Student: The starting design is an 88-residue minibinder: MSLLEALRRVAERARAGEDAELEAGDARVSIERDERGRPYAVFTLRSDSPELKRELAEAIREVLGYLPLLSRIIRRLVGERLRVPVPQ

Its target is a SET domain-containing protein-lysine N-methyltransferase from Alphaproteobacteria, possibly a single domain of it: MMTVRAQLKESPIEGIGVFAAEPVKAGQVVWEFNPDFDKEISREFYEAATGRLREYLDRYSYFKPGDDSVLVLEGDEGRYLNHTSKPNTDFSGWPVAVALRDIAVGEEITCDYSTFCPGFELY

The two are predicted to dock like this:
């Protein structure tokens, strides 16, 4: 779940994005997996899913880093974090993400999906 | 040819250790390999068409397998290249 205050807004990157609603310091934890809050979905359930459910899971869930028998669907604003190759957060330490630099109020919070969802690369 | 058929052919050649580059309308599909020789399909689009992007997502799902979050990345795919592993 997000550990900083965030607001969902339309994003110039894609769709809905996550924007800082408070100042964030470099090195501050901005996101942490919470097993009592964030949803884990079995791979079998995902593979059997169809229709709108499958479309939603394809868009917002990812394989749990280190365990591809489970998908993660984040329980809050974190599921809307947009990808960029020059992010302001570091998710390579999944299940904990930190700010790479100071993030101002109203600035979009972004990550590089390839740091926790291996197998594809955008360049 | 369709993007689905182009990707099937590229995936076959990638598994065979060959190189390939095919075009399907406004999409180009080619092969890259990492330092260990593992093959990747590489995509570029000449168009921002939602229909083309949907076709690409469906082709990747059918030929290369499902990669969650990839549909979000494809929605932005103009001016950048996307590479996706070719499974064994």
């Amino acid at each position: 779940m997000m550990t900083v205050r965030a607001q969902l807004k339309e994003s110039p990157i894609e769709g809905i994005g996550v924007f800082a609603a408070e100042p964030v310091k470099a090195g501050q934890v901005v996101w942490e997996f919470n097993p009592d809050f964030d949803k884990e979905i079995s791979r079998e359930f995902y593979e059997a899913a169809t229709g709108r459910l499958r479309e939603y899971l394809d868009r917002y869930s990812y394989f749990k880093p280190g365990d591809d028998s489970v998908l993660v669907l984040e329980g809050d604003e974190g599921r809307y974090l947009n990808h960029t190759s020059k992010p302001n957060t570091d998710f390579s330490g999944w299940p904990v993400a930190v700010a790479l630099r100071d993030i101002a109020v109203g600035e979009e919070i972004t990550c590089d999906y390839s740091t926790f969802c291996p197998g594809f690369e955008l360049y | 040819m369709s993007l689905l058929e182009a990707l099937r052919r590229v995936a076959e050649r990638a598994r065979a250790g060959e190189d390939a580059e095919l075009e399907a309308g406004d999409a180009r599909v080619s092969i890259e390999r990492d330092e260990r020789g593992r093959p990747y399909a590489v995509f570029t689009l000449r168009s921002d068409s939602p229909e083309l992007k949907r076709e690409l997502a469906e082709a990747i799902r059918e030929v290369l397998g499902y990669l969650p979050l990839l549909s979000r990345i494809i929605r932005r795919l103009v001016g950048e290249r996307l590479r996706v592993p070719v499974p064994q």

How does the binder sit?

Tutor: It has no reliable placement on the target. Every structure and outcome here reflects a computed view of the interface, with nothing measured in a lab.

Student: Tell me if the binder edit R76V compromises predicted binding.

Tutor: No, the prediction is about the same. With either arginine or valine at this spot in the third helix, the binder finds no definite position, so the starting design stays.

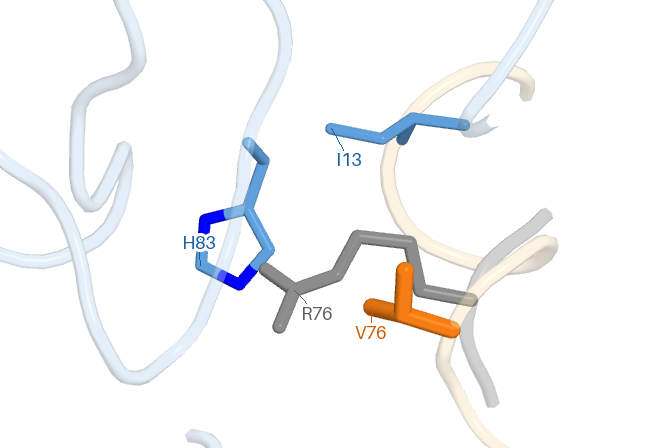
R76V near target I13 and H83, with the old binder laid onto the new pose, the old side chain gray, the new one orange and target residues blue. The close-ups each come from a single predicted structure, whose polar contacts are dashed; the description keeps to bonds found in a majority of the models.

Student: Does Y66P/R76Q disrupt the modelled association?

Tutor: No, association is predicted to improve, and both edits carry forward. The binder now has a defined placement, with its loop residue P66 against target Y46. Binder Q76 rests on target I13, E14 and H83, and hydrogen-bonds to N82 and the H83 backbone. A neutral amide that both donates and accepts hydrogen bonds may suit this polar patch, but this candidate cannot separate the two edits.

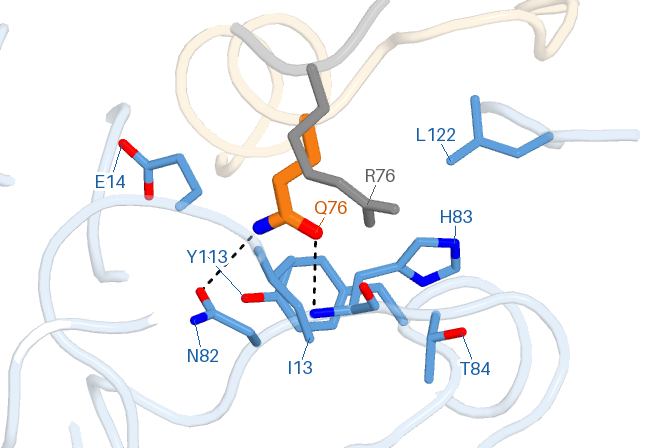
R76Q among target residues including I13, E14, N82 and H83.

Student: Does E32P tend to improve or spoil predicted binding?

Tutor: It seems to do neither, and isn't kept. E32, in the binder's second strand, hydrogen-bonds to target Y123, whereas proline makes no lasting contact. That bond appears dispensable.

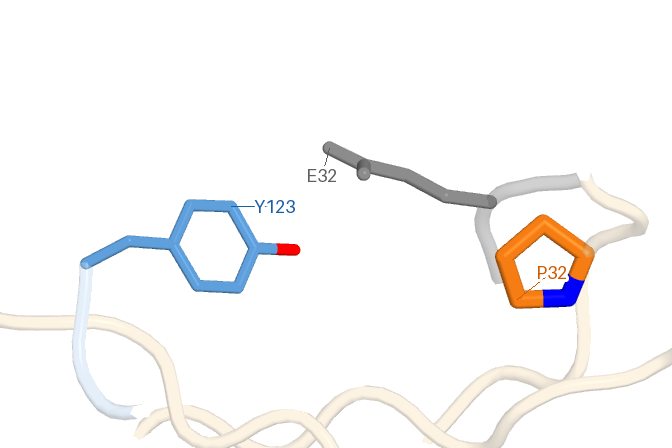
E32P beside target Y123.

Student: How should I73L rank against the best design so far?

Tutor: Above it in predicted binding, so leucine stays. Either side chain reaches from the third helix to target H83, Y113, F120 and L122. Around it, binder Q76, L77 and E80 gain packing with target N82, L122 and S85 respectively, while binder L69 leaves target S61. Leucine branches farther from the backbone and suits helices better, which may help seat this one on a largely hydrophobic surface.

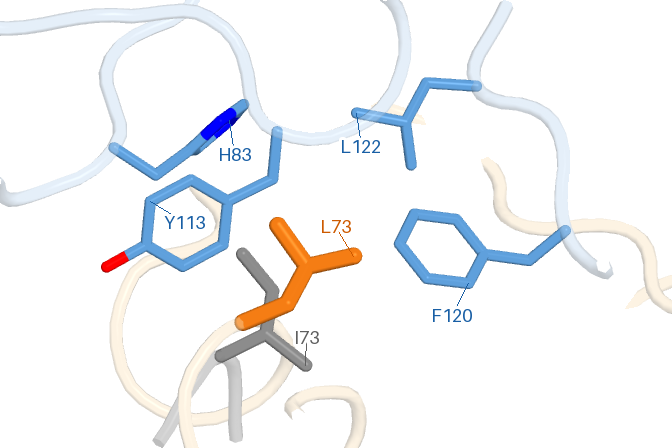
I73L with target H83, Y113, F120 and L122.

Student: Is P68K expected to give the target a stronger partner?

Tutor: No, a far weaker one is predicted. P68, in the binder loop before the third helix, nestles against target Y46, F63 and L71. With lysine, the binder has no dependable placement. A flexible, charged side chain probably fits that greasy patch poorly, and the loop may also miss proline's stiffness.

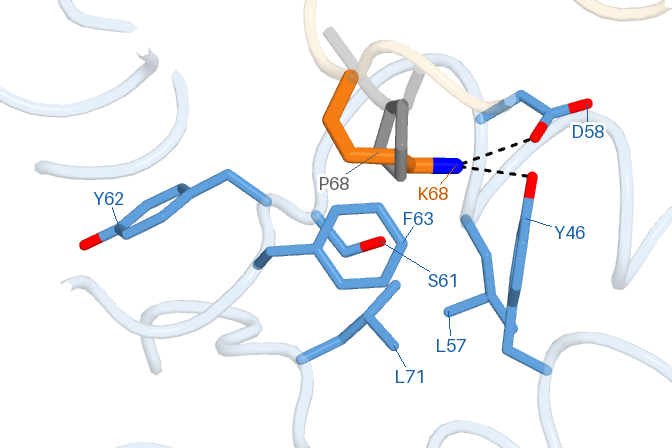
P68K among target residues including Y46, F63 and L71.

Student: In what direction, if any, would L73P move predicted binding?

Tutor: Downward. Proline still meets target H83, Y113, F120 and L122, but binder Q76 and L77 lose their packing with target N82 and L122. Binder R61 gains contact with target D58, and binder L69 a backbone hydrogen bond with target S61, evidently without making up the loss. Proline lacks a backbone amide hydrogen and may distort the helix.

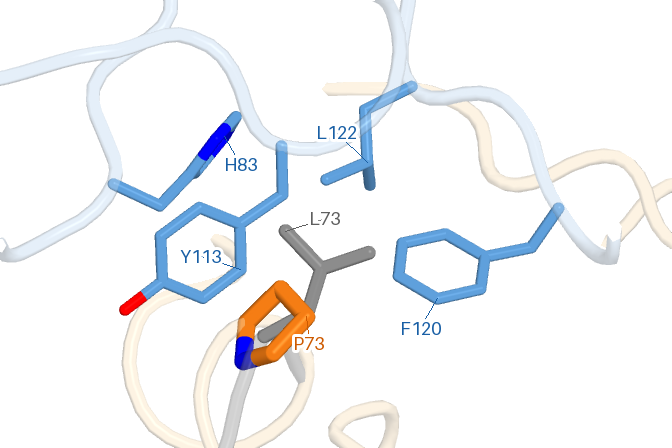
L73P with target H83, Y113, F120 and L122.

Student: Tell me if R72E compromises modelled binding.

Tutor: Yes, predicted binding is severely compromised. From the third helix, binder R72 lies against target R59, Y60, Y80 and Y113. It hydrogen-bonds to the target backbone at R79, Y80 and L81, and also to N82 and Y113. Glutamate is shorter and cannot donate hydrogen bonds to backbone carbonyls, which plausibly explains why this candidate has no settled position.

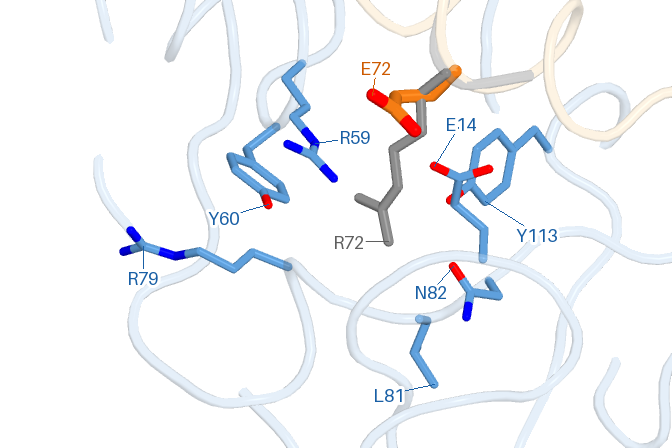
R72E among target residues including Y60, R79, L81, N82 and Y113.

Student: Does P66Y/L73I disrupt the computed association?

Tutor: Yes, it is predicted to weaken, so neither reversal is kept. Binder Y66 retains proline's contact with target Y46 and adds packing and a hydrogen bond at target D58. Binder I73 has the same neighbours as leucine, but binder L77 loses target L122. The earlier I73L result makes isoleucine a suspect, though the tyrosine's share is unknown. This candidate is also simply the start plus R76Q, so that edit alone appears sufficient for a defined placement.

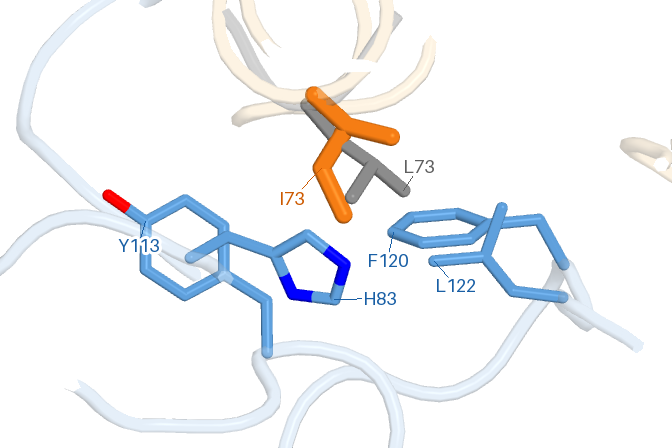
L73I with target H83, Y113, F120 and L122.

Student: Would P66G tend to improve or spoil predicted binding?

Tutor: Apparently neither, so proline remains. It leans on target Y46, while glycine only grazes Y46 and R54. Neither the ring's packing nor its stiffness seems essential at this loop position.

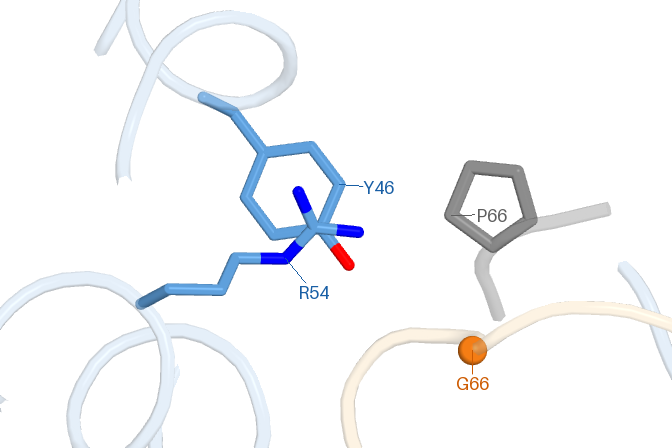
P66G near target Y46 and R54.

Student: Where does L77Y rank against the best design so far?

Tutor: Below it in modelled binding. Binder L77, just past the third helix, touches target L122, and with tyrosine the binder's placement becomes uncertain. The larger ring and its hydroxyl may not fit where the two leucines meet.

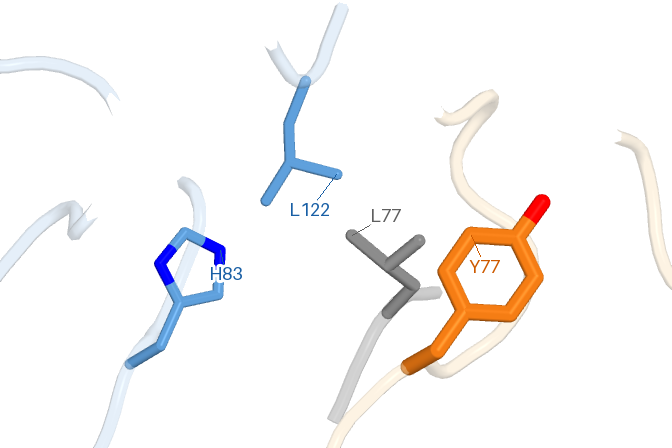
L77Y near target H83 and L122.

Student: Does Y40W give the target a stronger predicted partner?

Tutor: Yes, a stronger one is expected, and it becomes the best design so far. Tyrosine in the binder's third strand only brushes target E121, whereas tryptophan rests against it. The broader ring probably reaches that target strand more easily.

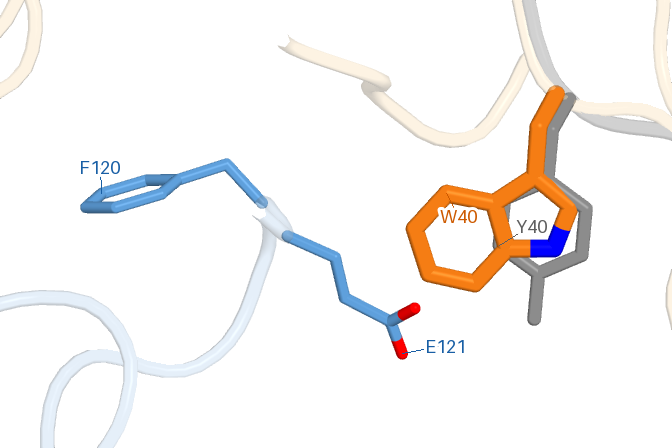
Y40W beside target F120 and E121.

Student: Which way, if any, would L67N move computed binding?

Tutor: Upward, and the edit carries forward. Leucine in this binder loop lies against target G119, while asparagine hydrogen-bonds to its backbone. Glycine leaves the backbone accessible, so a small polar partner may suit it better than a hydrophobic one.

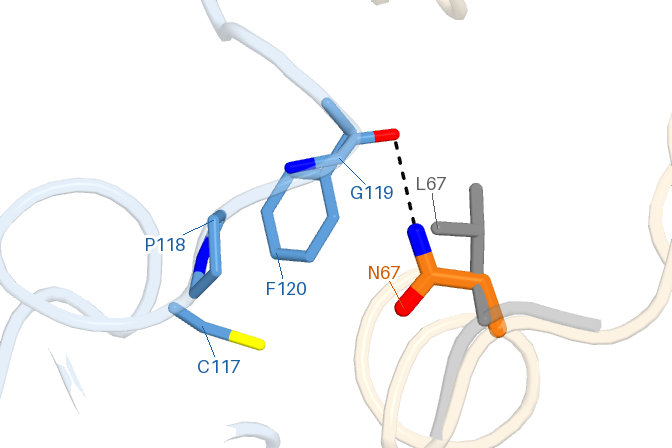
L67N with target C117, P118, G119 and F120.

Student: Tell me if E12A compromises predicted binding.

Tutor: No, it is predicted to stay intact, though no better, so glutamate remains. Neither residue, in the binder's first helix, keeps contact with the target. Binder Q76 gains hydrogen bonds to target E14 and N82, without changing the outcome.

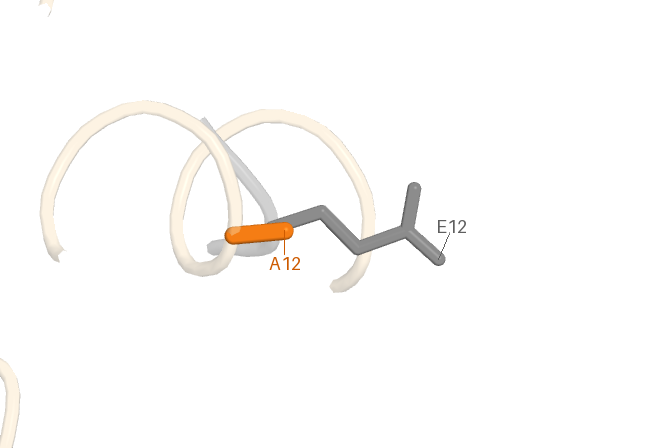
E12A, with no target residue close enough to draw.

Student: Does P85L disrupt the modelled association?

Tutor: No, the prediction is essentially unaffected, and proline stays. Both residues touch target G119 from the binder's fourth strand, and leucine's amide hydrogen allows a backbone hydrogen bond there. However, binder N67 and E80 lose their hydrogen bonds to target G119 and H83, and binder W40 shifts from target E121 to G119. Binder R61 gains a salt bridge with target D58 but approaches the like-charged target R54. The gains and losses may cancel.

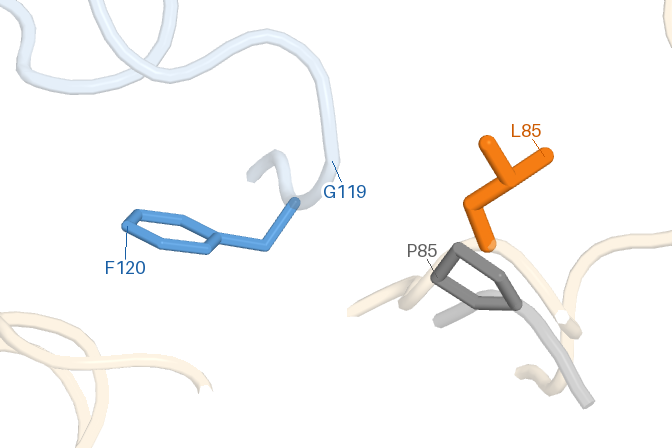
P85L beside target G119 and F120.

Student: Does R75K tend to improve or spoil computed binding?

Tutor: It tends to improve it, and lysine is kept. At this third-helix position, both residues touch target E14 and sit near the positive target R59, but only arginine forms a salt bridge with E14. Elsewhere, binder N67 and P68 gain packing with target G119 and Y62, and binder Q76 hydrogen-bonds to target E14. Binder W40 and P85 lose packing with target F120 and G119. The local contacts don't explain the gain, which may come from that wider adjustment.

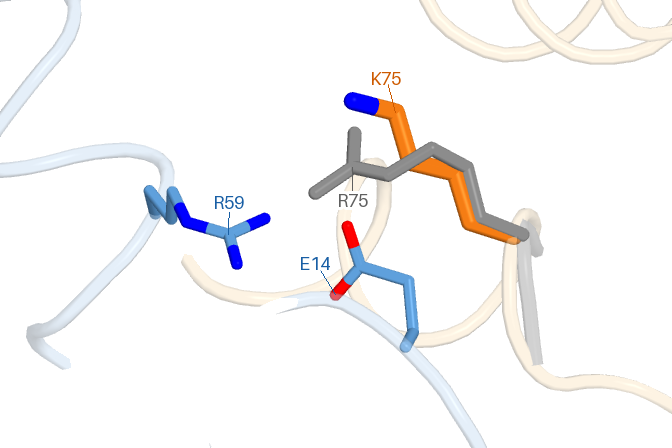
R75K near target E14 and R59.

Student: How should E80K rank against the best design so far?

Tutor: Far below it in predicted binding. Binder E80, in the loop before the fourth strand, hydrogen-bonds to target H83 and touches S85. Lysine meets target L122 instead. Binder P85 regains packing with target G119, but binder N67 loses its hold there and binder W40 leaves target E121. Reversing the charge may remove a polar anchor and unsettle other contacts.

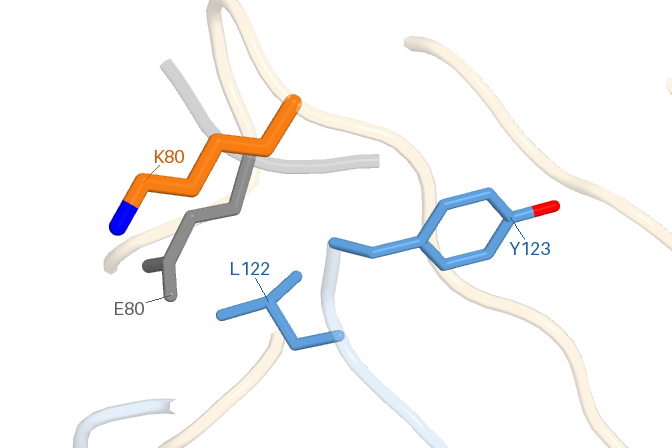
E80K near target L122 and Y123, with the old binder laid onto the new pose.

Student: With binder K75 in place, does P85L give the target a stronger predicted partner?

Tutor: No, a weaker one is expected. Proline now only skims target G119, while leucine packs there and makes the backbone hydrogen bond. Binder W40 trades target E121 for G119 and F120, and binder E80 reaches target L122. But binder N67 loses both its hydrogen bond and its packing at target G119, so the same edit may now have more to displace.

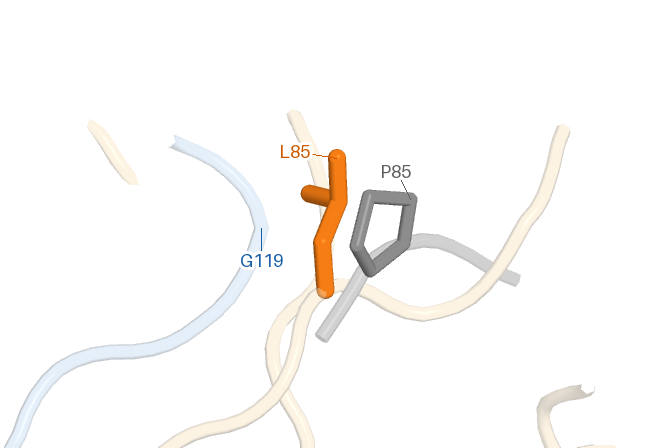
P85L beside target G119.

Student: In what direction, if any, would P50E move modelled binding?

Tutor: Downward, so it is dropped. Neither residue, in the binder's second helix, holds a contact with the target. Binder Q76 loses its hydrogen bond to target E14, but the contacts don't show how this edit would cause that.

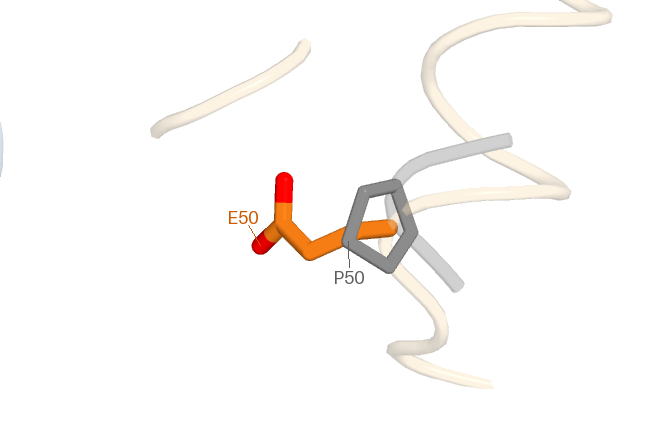
P50E, with no target residue close enough to draw.

Student: Which design is best overall?

Tutor: The one carrying Y40W/Y66P/L67N/I73L/R75K/R76Q. It has a confidently modelled interface and is predicted to bind far better than the start: MSLLEALRRVAERARAGEDAELEAGDARVSIERDERGRPWAVFTLRSDSPELKRELAEAIREVLGPNPLLSRLIKQLVGERLRVPVPQ

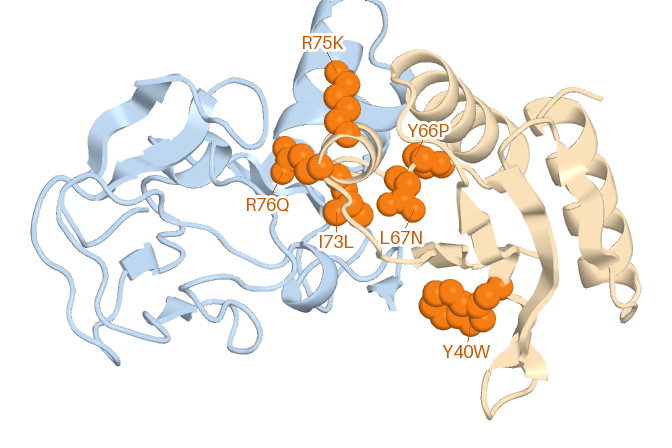
The whole final complex, with the target pale blue, the binder pale orange and side chains that differ from the start as orange spheres.

Student: What does this target want from a binder?

Tutor: The predictions favor polar anchors beside well-fitted hydrophobic contacts. Binder R72 donates hydrogen bonds to the target backbone from R79 to L81, binder Q76 offers an amide to target E14, N82 and H83, and binder E80 offers an acid to target H83. For packing, they favor binder P68 against target Y46, Y62, F63 and L71, and leucines at binder 73 and 77 around target L122.

They also prefer asparagine at binder 67 for the target G119 backbone, tryptophan at 40, and lysine over arginine at 75. Binder R81 and R83 pair backbones with target Y123 and E121, and binder L69, L70 and L82 cover target aromatics, though no candidate tests these. Binder positions 12, 32 and 66 tolerate the proline, alanine and glycine tried there, respectively.

The predictions most strongly disfavor reversing the charge at binder 72 or 80, or putting lysine at 68. They also go against proline or isoleucine at 73, tyrosine at 77, glutamate at 50 and, once K75 is present, leucine at 85, whose added hydrogen bond comes with losses elsewhere.